Interviewer: A phenylalanine sits on a helix of our target, a nucleotidyltransferase from Actinomycetota, facing a 78-residue minibinder.

The target sequence is: MTRRRLVLAEHRDAIVDIVRRHHGVNVSLFGSMARGDDNESSDVDLLVEFEPNSSIFDLMDIQESVESLLGISVDVVSVGGLKPRDRHILNEAISFYSDFK

The starting binder is: QWKPPPADGRPFRYHVDPPVVDENGQPLTLVAQRDKRDARRRYYFYLETDDGNARAILDASGQPLVLTKEEARRYLNQ

Here is the predicted structure of the unmutated complex.
């Protein structure tokens, strides 16, 4: 597990809380940090499932809050916004509710 | 055809409720893309088909819609 992924694990509860405050019901890590091939310039890639009364502003608010928490660039993708070409994200995603050390 | 500028990171994509549909009744996704050159943290807002074709949203001046988060909150949630 890389140093950046360890930092994510240390902040797991705070990230889950941020997501819940912004109408998210589930959050998962994907991308290079989920695969274990990240480097010092890699973004944190978060996949979020939202409740029905959410909006695009929830994605922006989550990005801003998690970036502030970690000092690392964050991308946020909604489950409902996945295109067919992005469905592979579901195969690599690691839920923050699971033990992802 | 109009194309969005190159993204700085992954654009935000969100399904609109009620859906916005194209001329064939297919749903369009709202996309917000950060302008990497803009210190004000403005976003390009546009619509996208499922196969990835972008469709501009134009302001009253006929220019691509570019707003800060605060401006967009007023514009889109009225």
């Amino acid at each position: 597990m890389t140093r950046r992924r360890l930092v994510l694990a240390e902040h797991r509860d705070a990230i889950v809380d941020i997501v819940r405050r912004h109408h998210g019901v589930n959050v998962s890590l994907f991308g290079s940090m989920a695969r274990g091939d990240d480097n010092e310039s890699s973004d944190v890639d978060l996949l979020v499932e939202f409740e029905p009364n959410s909006s695009i502003f929830d994605l922006m608010d989550i990005q801003e809050s998690v970036e502030s928490l970690l000092g690392i660039s964050v991308d946020v993708v909604s489950v409902g916004g996945l295109k067919p070409r992005d469905r592979h994200i579901l195969n690599e995603a690691i839920s923050f509710y699971s033990d992802f050390k | 055809q109009w194309k969005p500028p190159p993204a700085d990171g992954r654009p935000f994509r969100y399904h609109v409720d009620p859906p916005v549909v194209d001329e064939n009744g297919q749903p369009l996704t709202l996309v917000a893309q950060r302008d990497k050159r803009d210190a004000r943290r403005r976003y390009y807002f546009y619509l996208e088909t499922d196969d990835g074709n972008a469709r501009a949203i134009l302001d009253a001046s006929g220019q691509p819609l570019v707003l800060t988060k605060e401006e967009a909150r007023r514009y889109l949630n009225q």

What surrounds that phenylalanine?

Designer: It is the target's F57, part of a hydrophobic patch with I56, L59 and M60. The acidic D61 and E64 lie alongside, and the site extends across a strand to the basic K83 and R85. All structures and outcomes here are predictions, with no measured affinities behind them. Each mutant is compared with the template, meaning the best design so far.

Interviewer: On the binder's helix, R73 rests against the target's F57 and forms a salt bridge with D61. Would R73E tighten or loosen the grip?

Designer: Neither, according to the prediction. Glutamate still meets F57 but puts a negative charge near D61, so the salt bridge seems dispensable.

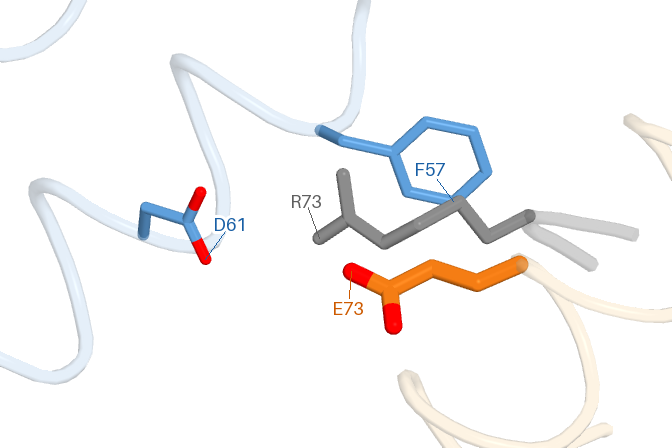
R73E beside the target's F57 and D61, with the old side chain gray, the new one orange and target residues blue. Throughout, dashed lines are the polar contacts of just the one model drawn; only those that persist from model to model count as bonds in the text.

Interviewer: K69, on the same helix, touches the target's M60 and pairs with D61 and E64. Is the binder worse after K69R?

Designer: No, it is predicted to bind about the same. Arginine keeps the M60 contact and D61 bridge and lies against E64, apparently doing much the same job.

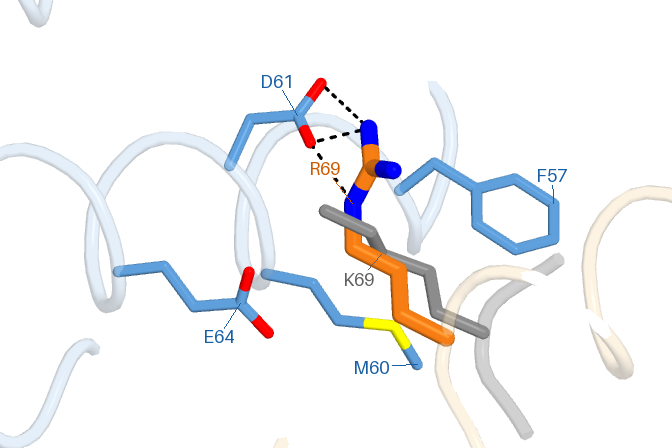
K69R with the target's F57, M60, D61 and E64.

Interviewer: The binder's loop residue D50 forms a salt bridge with the target's K83. If we introduce D50P, should we expect improvement?

Designer: No, expect no meaningful change. Proline only grazes K83, which suggests this charge pair contributes little.

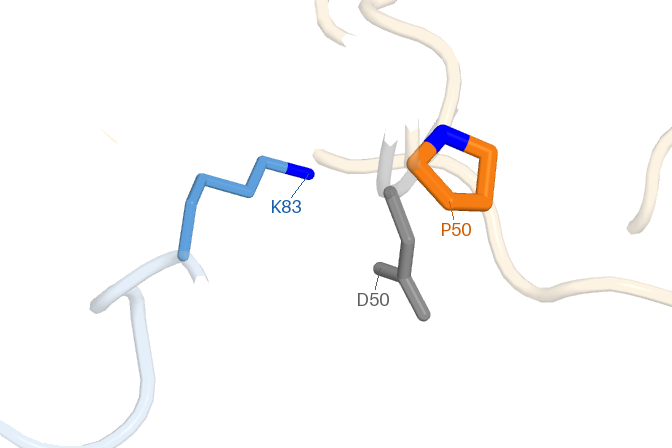
D50P near the target's K83.

Interviewer: The binder's P11, in a loop, has no steady contact, while R73 meets the target's F57 and D61. What do P11G and R73E together do to the strength of the complex?

Designer: Nothing notable is predicted. G11 brushes the target's V76 and V77, E73 stays on F57, and the binder's R10 leaves V77. These look like minor exchanges.

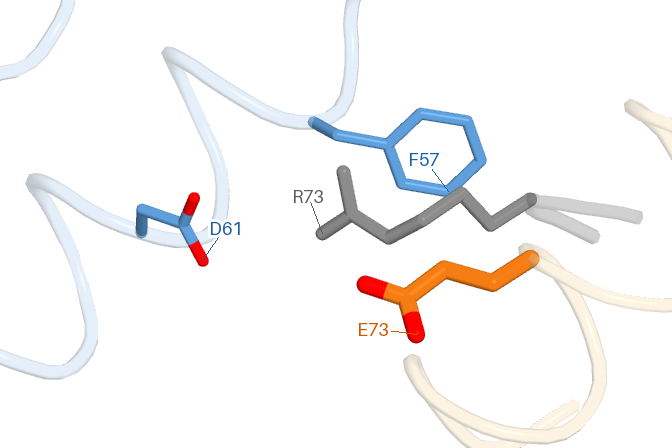
R73E with the target's F57 and D61.

Interviewer: Would K69V, replacing the lysine that touches the target's M60 and bridges to D61 and E64, tighten or loosen the grip?

Designer: Neither, in the model. Valine keeps M60 and loses both bridges. Elsewhere, the binder's R10 pairs with the target's D45, and the binder's Y43 hydrogen-bonds to E64, both also seen with K69R. Those may compensate, or the lost bridges may be worth little.

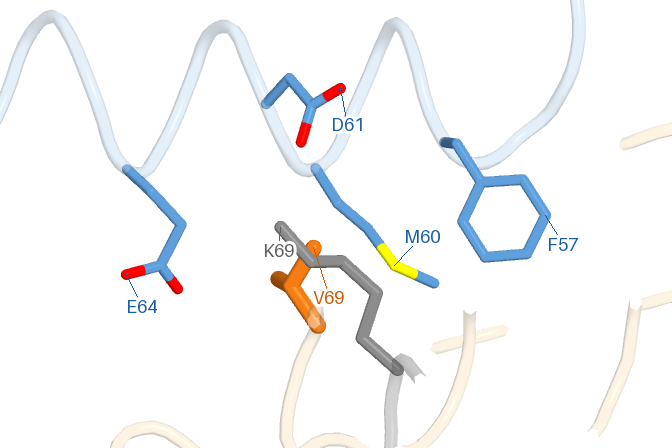
K69V with the target's F57, M60, D61 and E64.

Interviewer: Back to the binder's R73, on the target's F57 and D61. Is binding worse after R73Y?

Designer: No, predicted binding is about level. Tyrosine lies against F57 without the salt bridge. Arginine, glutamate and tyrosine all reach that ring, which may be why they are interchangeable.

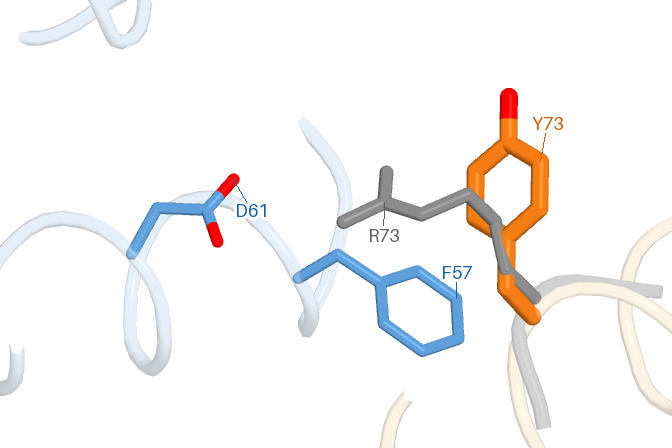
R73Y with the target's F57 and D61.

Interviewer: N77, in the binder's tail, has no lasting contact with the target. Should we expect N77F to improve things?

Designer: No, expect no real change, so the starting design remains the template. The new ring reaches the target's I56 and F57, and the contacts don't explain why that brings no gain.

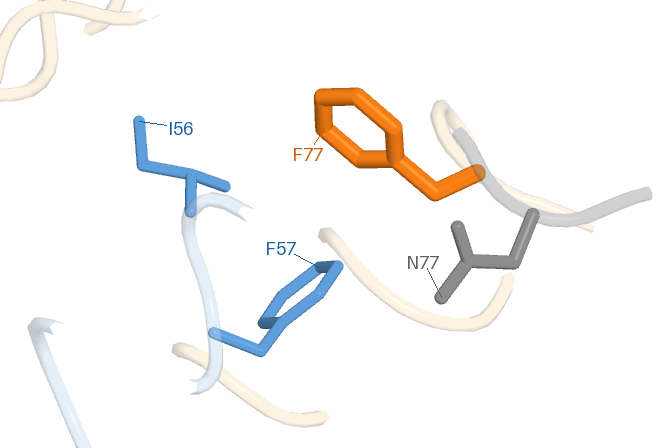
N77F with the target's I56 and F57.

Interviewer: Y14, on the binder's first strand, hydrogen-bonds to the side chain and backbone of the target's S54, and also touches S55, I56 and L59. What does Y14F do to the complex?

Designer: It strengthens it greatly in the prediction, and this mutant becomes the template. The ring keeps those neighbors and adds the target's F50 and S78. The S54 hydrogen bonds go, as do the links from the binder's R34 to the target's Q63 and E67. In this setting, shedding the hydroxyl probably lets the ring settle better into a largely hydrophobic pocket.

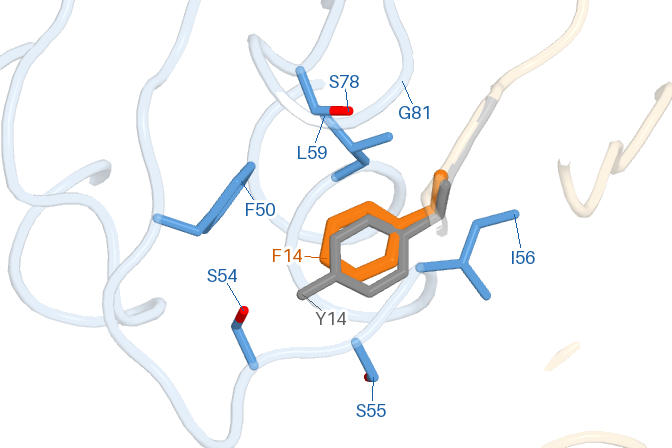
Y14F among the target's F50, S54, S55, I56, L59, S78 and G81.

Interviewer: With the binder's F14 in that pocket and R73 on the target's F57 and D61, would F14Q plus R73E tighten or loosen the grip?

Designer: Loosen it, by a large predicted margin. Q14 touches the target's S55 and I56 and hydrogen-bonds to the I56 backbone, but gives up F50, S54, L59 and S78. E73 keeps only F57. Since R73E alone is neutral in the starting design, losing the ring is the likelier cause, though F14Q isn't isolated.

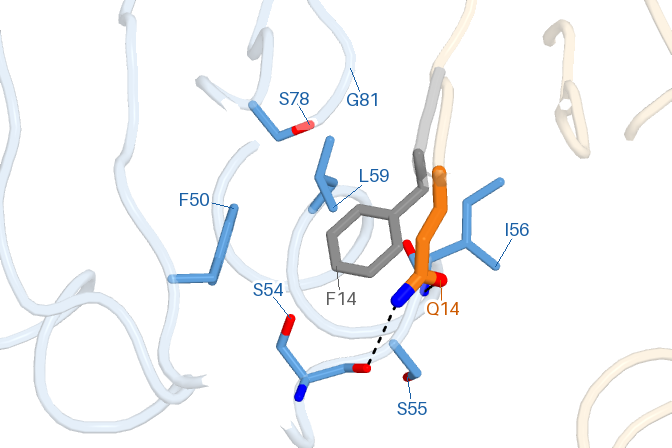
F14Q among the target's F50, S54, S55, I56, L59, S78 and G81.

Interviewer: A72, on the binder's helix, sits against the target's F57. Is the binder worse after A72G?

Designer: No, it is predicted to bind better, and A72G joins Y14F in the template. Glycine hardly reaches F57, but the binder's F45 now meets it. Removing the methyl group may make room for the two rings to come together.

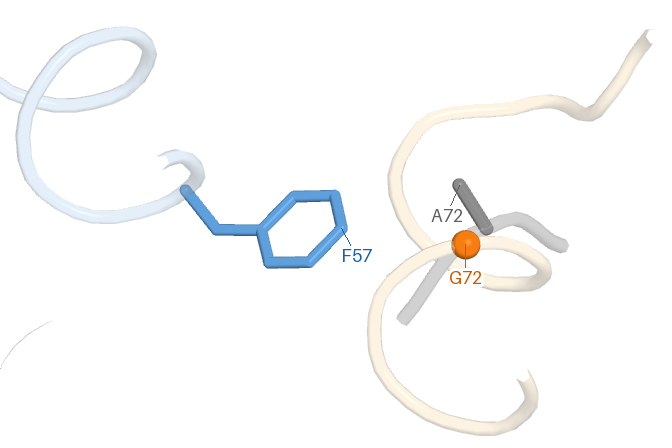
A72G beside the target's F57.

Interviewer: The binder's D50 now pairs with the target's K83 and touches P84. Its K69 meets the target's F57 and M60 and bridges to D61 and E64. Should we expect improvement from D50V with K69H?

Designer: No, expect a steep decline. V50 makes a backbone hydrogen bond to the target's R85, while H69 keeps F57 and M60 and hydrogen-bonds to D61. Both positions lose their salt bridges, and the binder's T29 loses its hydrogen bond to K83. Losses tolerable separately may be costly together, but neither edit can be singled out.

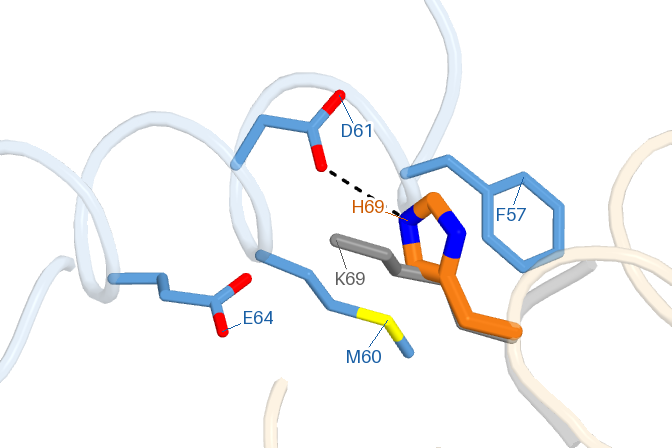
K69H with the target's F57, M60, D61 and E64.

Interviewer: What does D50L alone do to the complex, replacing that aspartate on the target's K83 and P84?

Designer: Nothing notable, as computed. Leucine skims the target's K83, P84 and R85. The salt bridge and the binder's T29 hydrogen bond disappear here too, so those losses alone seem unable to explain the previous decline.

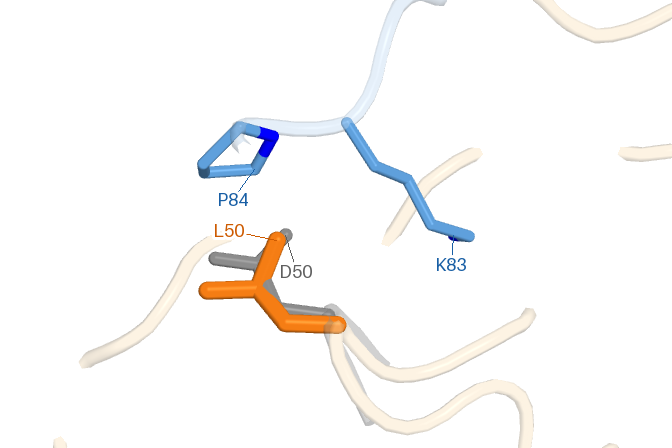
D50L near the target's K83 and P84.

Interviewer: F45, on the binder's third strand, lies against the target's F57 and M60. Would F45R tighten or loosen the grip?

Designer: Loosen it severely, the prediction says. The mutant has no reliable placement on the target, so I can't describe new contacts. Burying a charge against that hydrophobic patch is probably too costly.

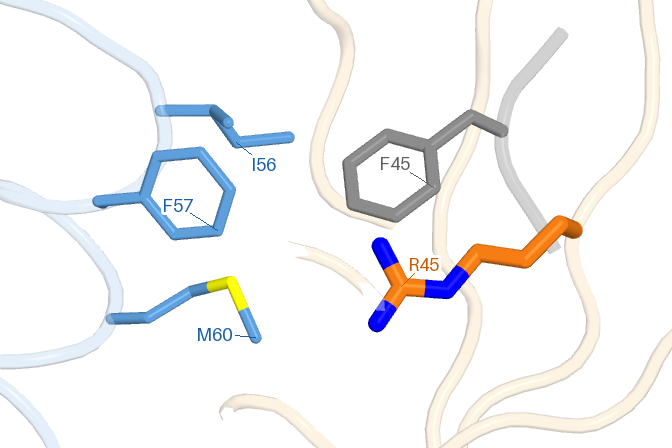
F45R with the target's I56, F57 and M60.

Interviewer: Take the binder's D50 again, on the target's K83 and P84. Is D50M worse than the template?

Designer: No, its modelled binding is about the same. Methionine makes only glancing contact with both. Like proline and leucine, it seems to offer little and cost little.

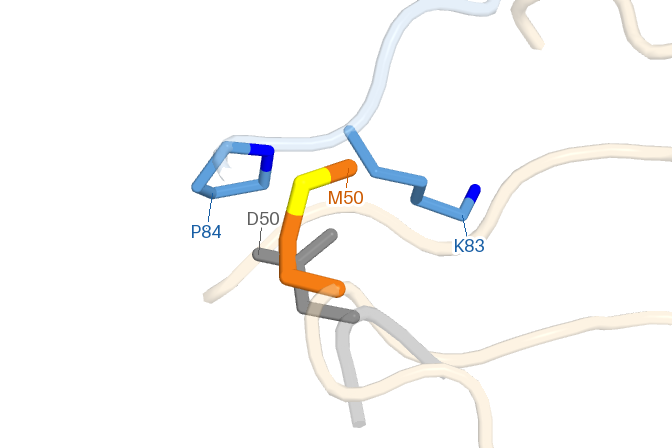
D50M near the target's K83 and P84.

Interviewer: T49, on the binder's third strand, makes a backbone hydrogen bond to the target's K83. If we introduce T49D, should the binder improve?

Designer: No, expect much the same binding. Aspartate keeps that bond and gains no salt bridge. A contact made through the backbone presumably depends little on the side chain.

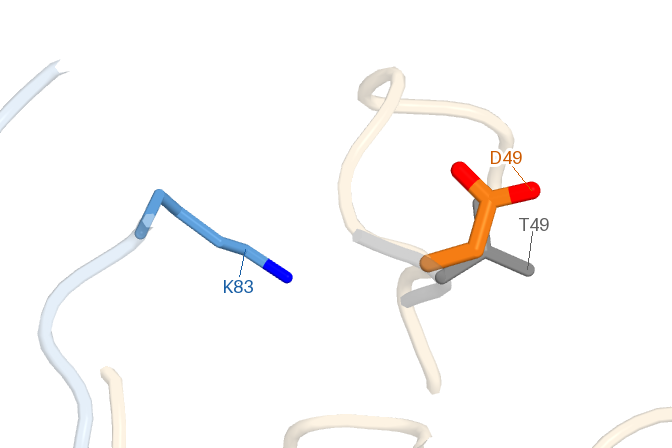
T49D beside the target's K83.

Interviewer: The binder's F14 touches the target's F50, S54, S55, I56 and S78, and G52, on its fourth strand, grazes the target's R85. What do F14Y and G52W do to the complex?

Designer: Nothing notable is predicted, so the template stands. Y14 hydrogen-bonds to S54 and the S55 backbone but leaves F50 and S78, while W52 lies against the target's K83 and R85. Given the earlier gain from Y14F, tryptophan may be offsetting a cost, or the hydroxyl may matter less in this template.

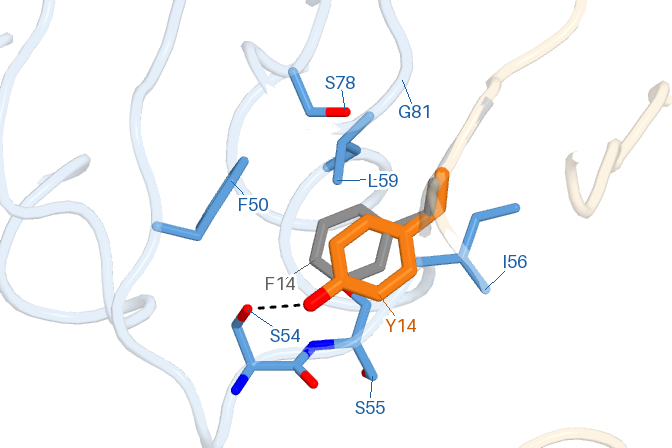
F14Y among the target's F50, S54, S55, I56, L59, S78 and G81.

Interviewer: E48, on the binder's third strand, holds the target's K83 through packing, a salt bridge and a backbone hydrogen bond. The binder's R73 meets the target's F57 and D61. Would E48D with R73P tighten or loosen the grip?

Designer: Loosen it sharply in the model, leaving no trustworthy bound arrangement. Proline may disrupt the helix where glutamate and tyrosine would not, and the shorter aspartate may miss K83. Either or both could be responsible.

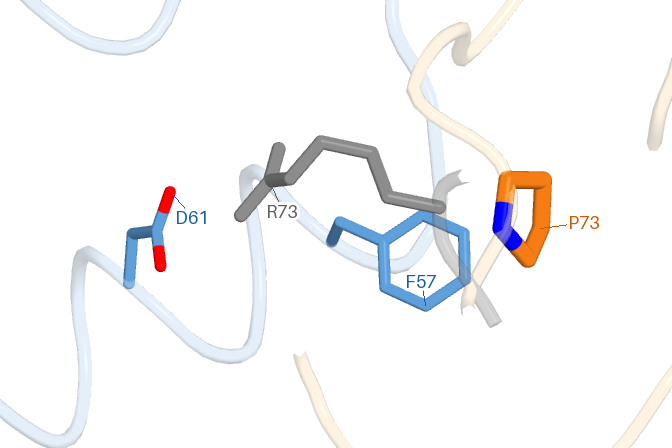
R73P, with the mutant laid onto the template's pose, beside the target's F57 and D61.

Interviewer: H15, on the binder's first strand, brushes the target's G80 and G81. T29, on the second strand, touches and hydrogen-bonds to the target's K83. Is the binder worse after H15P and T29Y?

Designer: No, it is predicted to bind better, and both edits are kept. P15 rests on G80 and Y29 on G81. The binder's R13 gains a hydrogen bond to the G81 backbone, and its Q78 reaches the target's S55 and F57, while some K83 contacts go. Glycines leave backbone exposed, which rings may cover well, but the credit belongs to the pair.

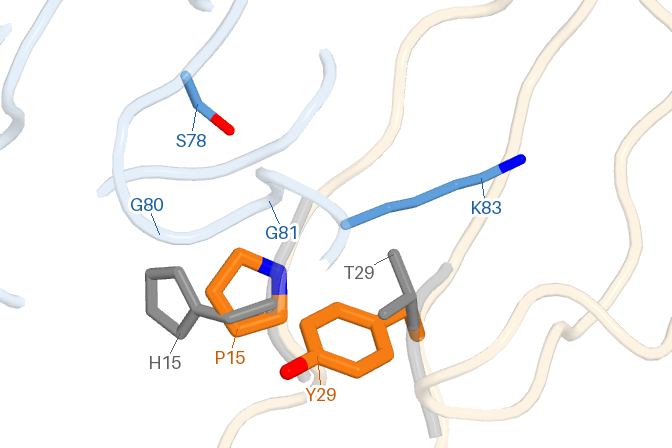
T29Y and H15P with the target's S78, G80, G81 and K83.

Interviewer: Which design ranks best overall?

Designer: The one carrying Y14F, H15P, T29Y and A72G. It is predicted to bind far better than the start, with a confidently modelled interface.

Its sequence is: QWKPPPADGRPFRFPVDPPVVDENGQPLYLVAQRDKRDARRRYYFYLETDDGNARAILDASGQPLVLTKEEGRRYLNQ

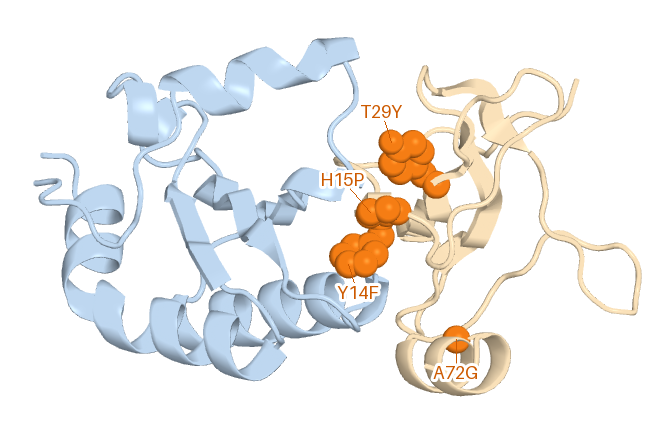
The whole final complex, with the target pale blue, the binder pale orange and side chains that differ from the start as orange spheres.

Interviewer: So what does this target want from a binder?

Designer: The predictions favor close hydrophobic packing around the target's I56, F57, L59 and M60. On the binder, that means phenylalanine at 14 to reach the target's F50, phenylalanine at 45, and glycine at 72, apparently to leave room. The binder's F12, L30, Y43 and L76 complete that surface, though no mutant tests them. The predictions also favor P15 and Y29 together over the target's glycines, beside the backbone hydrogen bond from the binder's R13 to the target's S78.

Salt bridges from binder positions 50, 69 and 73 look expendable one position at a time, and extra hydrophobic bulk at 50 or 77 brings no predicted gain. The edits to avoid are arginine at 45 and the pairs F14Q with R73E, D50V with K69H, and E48D with R73P. By inference, keep the central rings, be wary of proline within the helix, and don't assume that charge pairs dispensable separately can be removed together.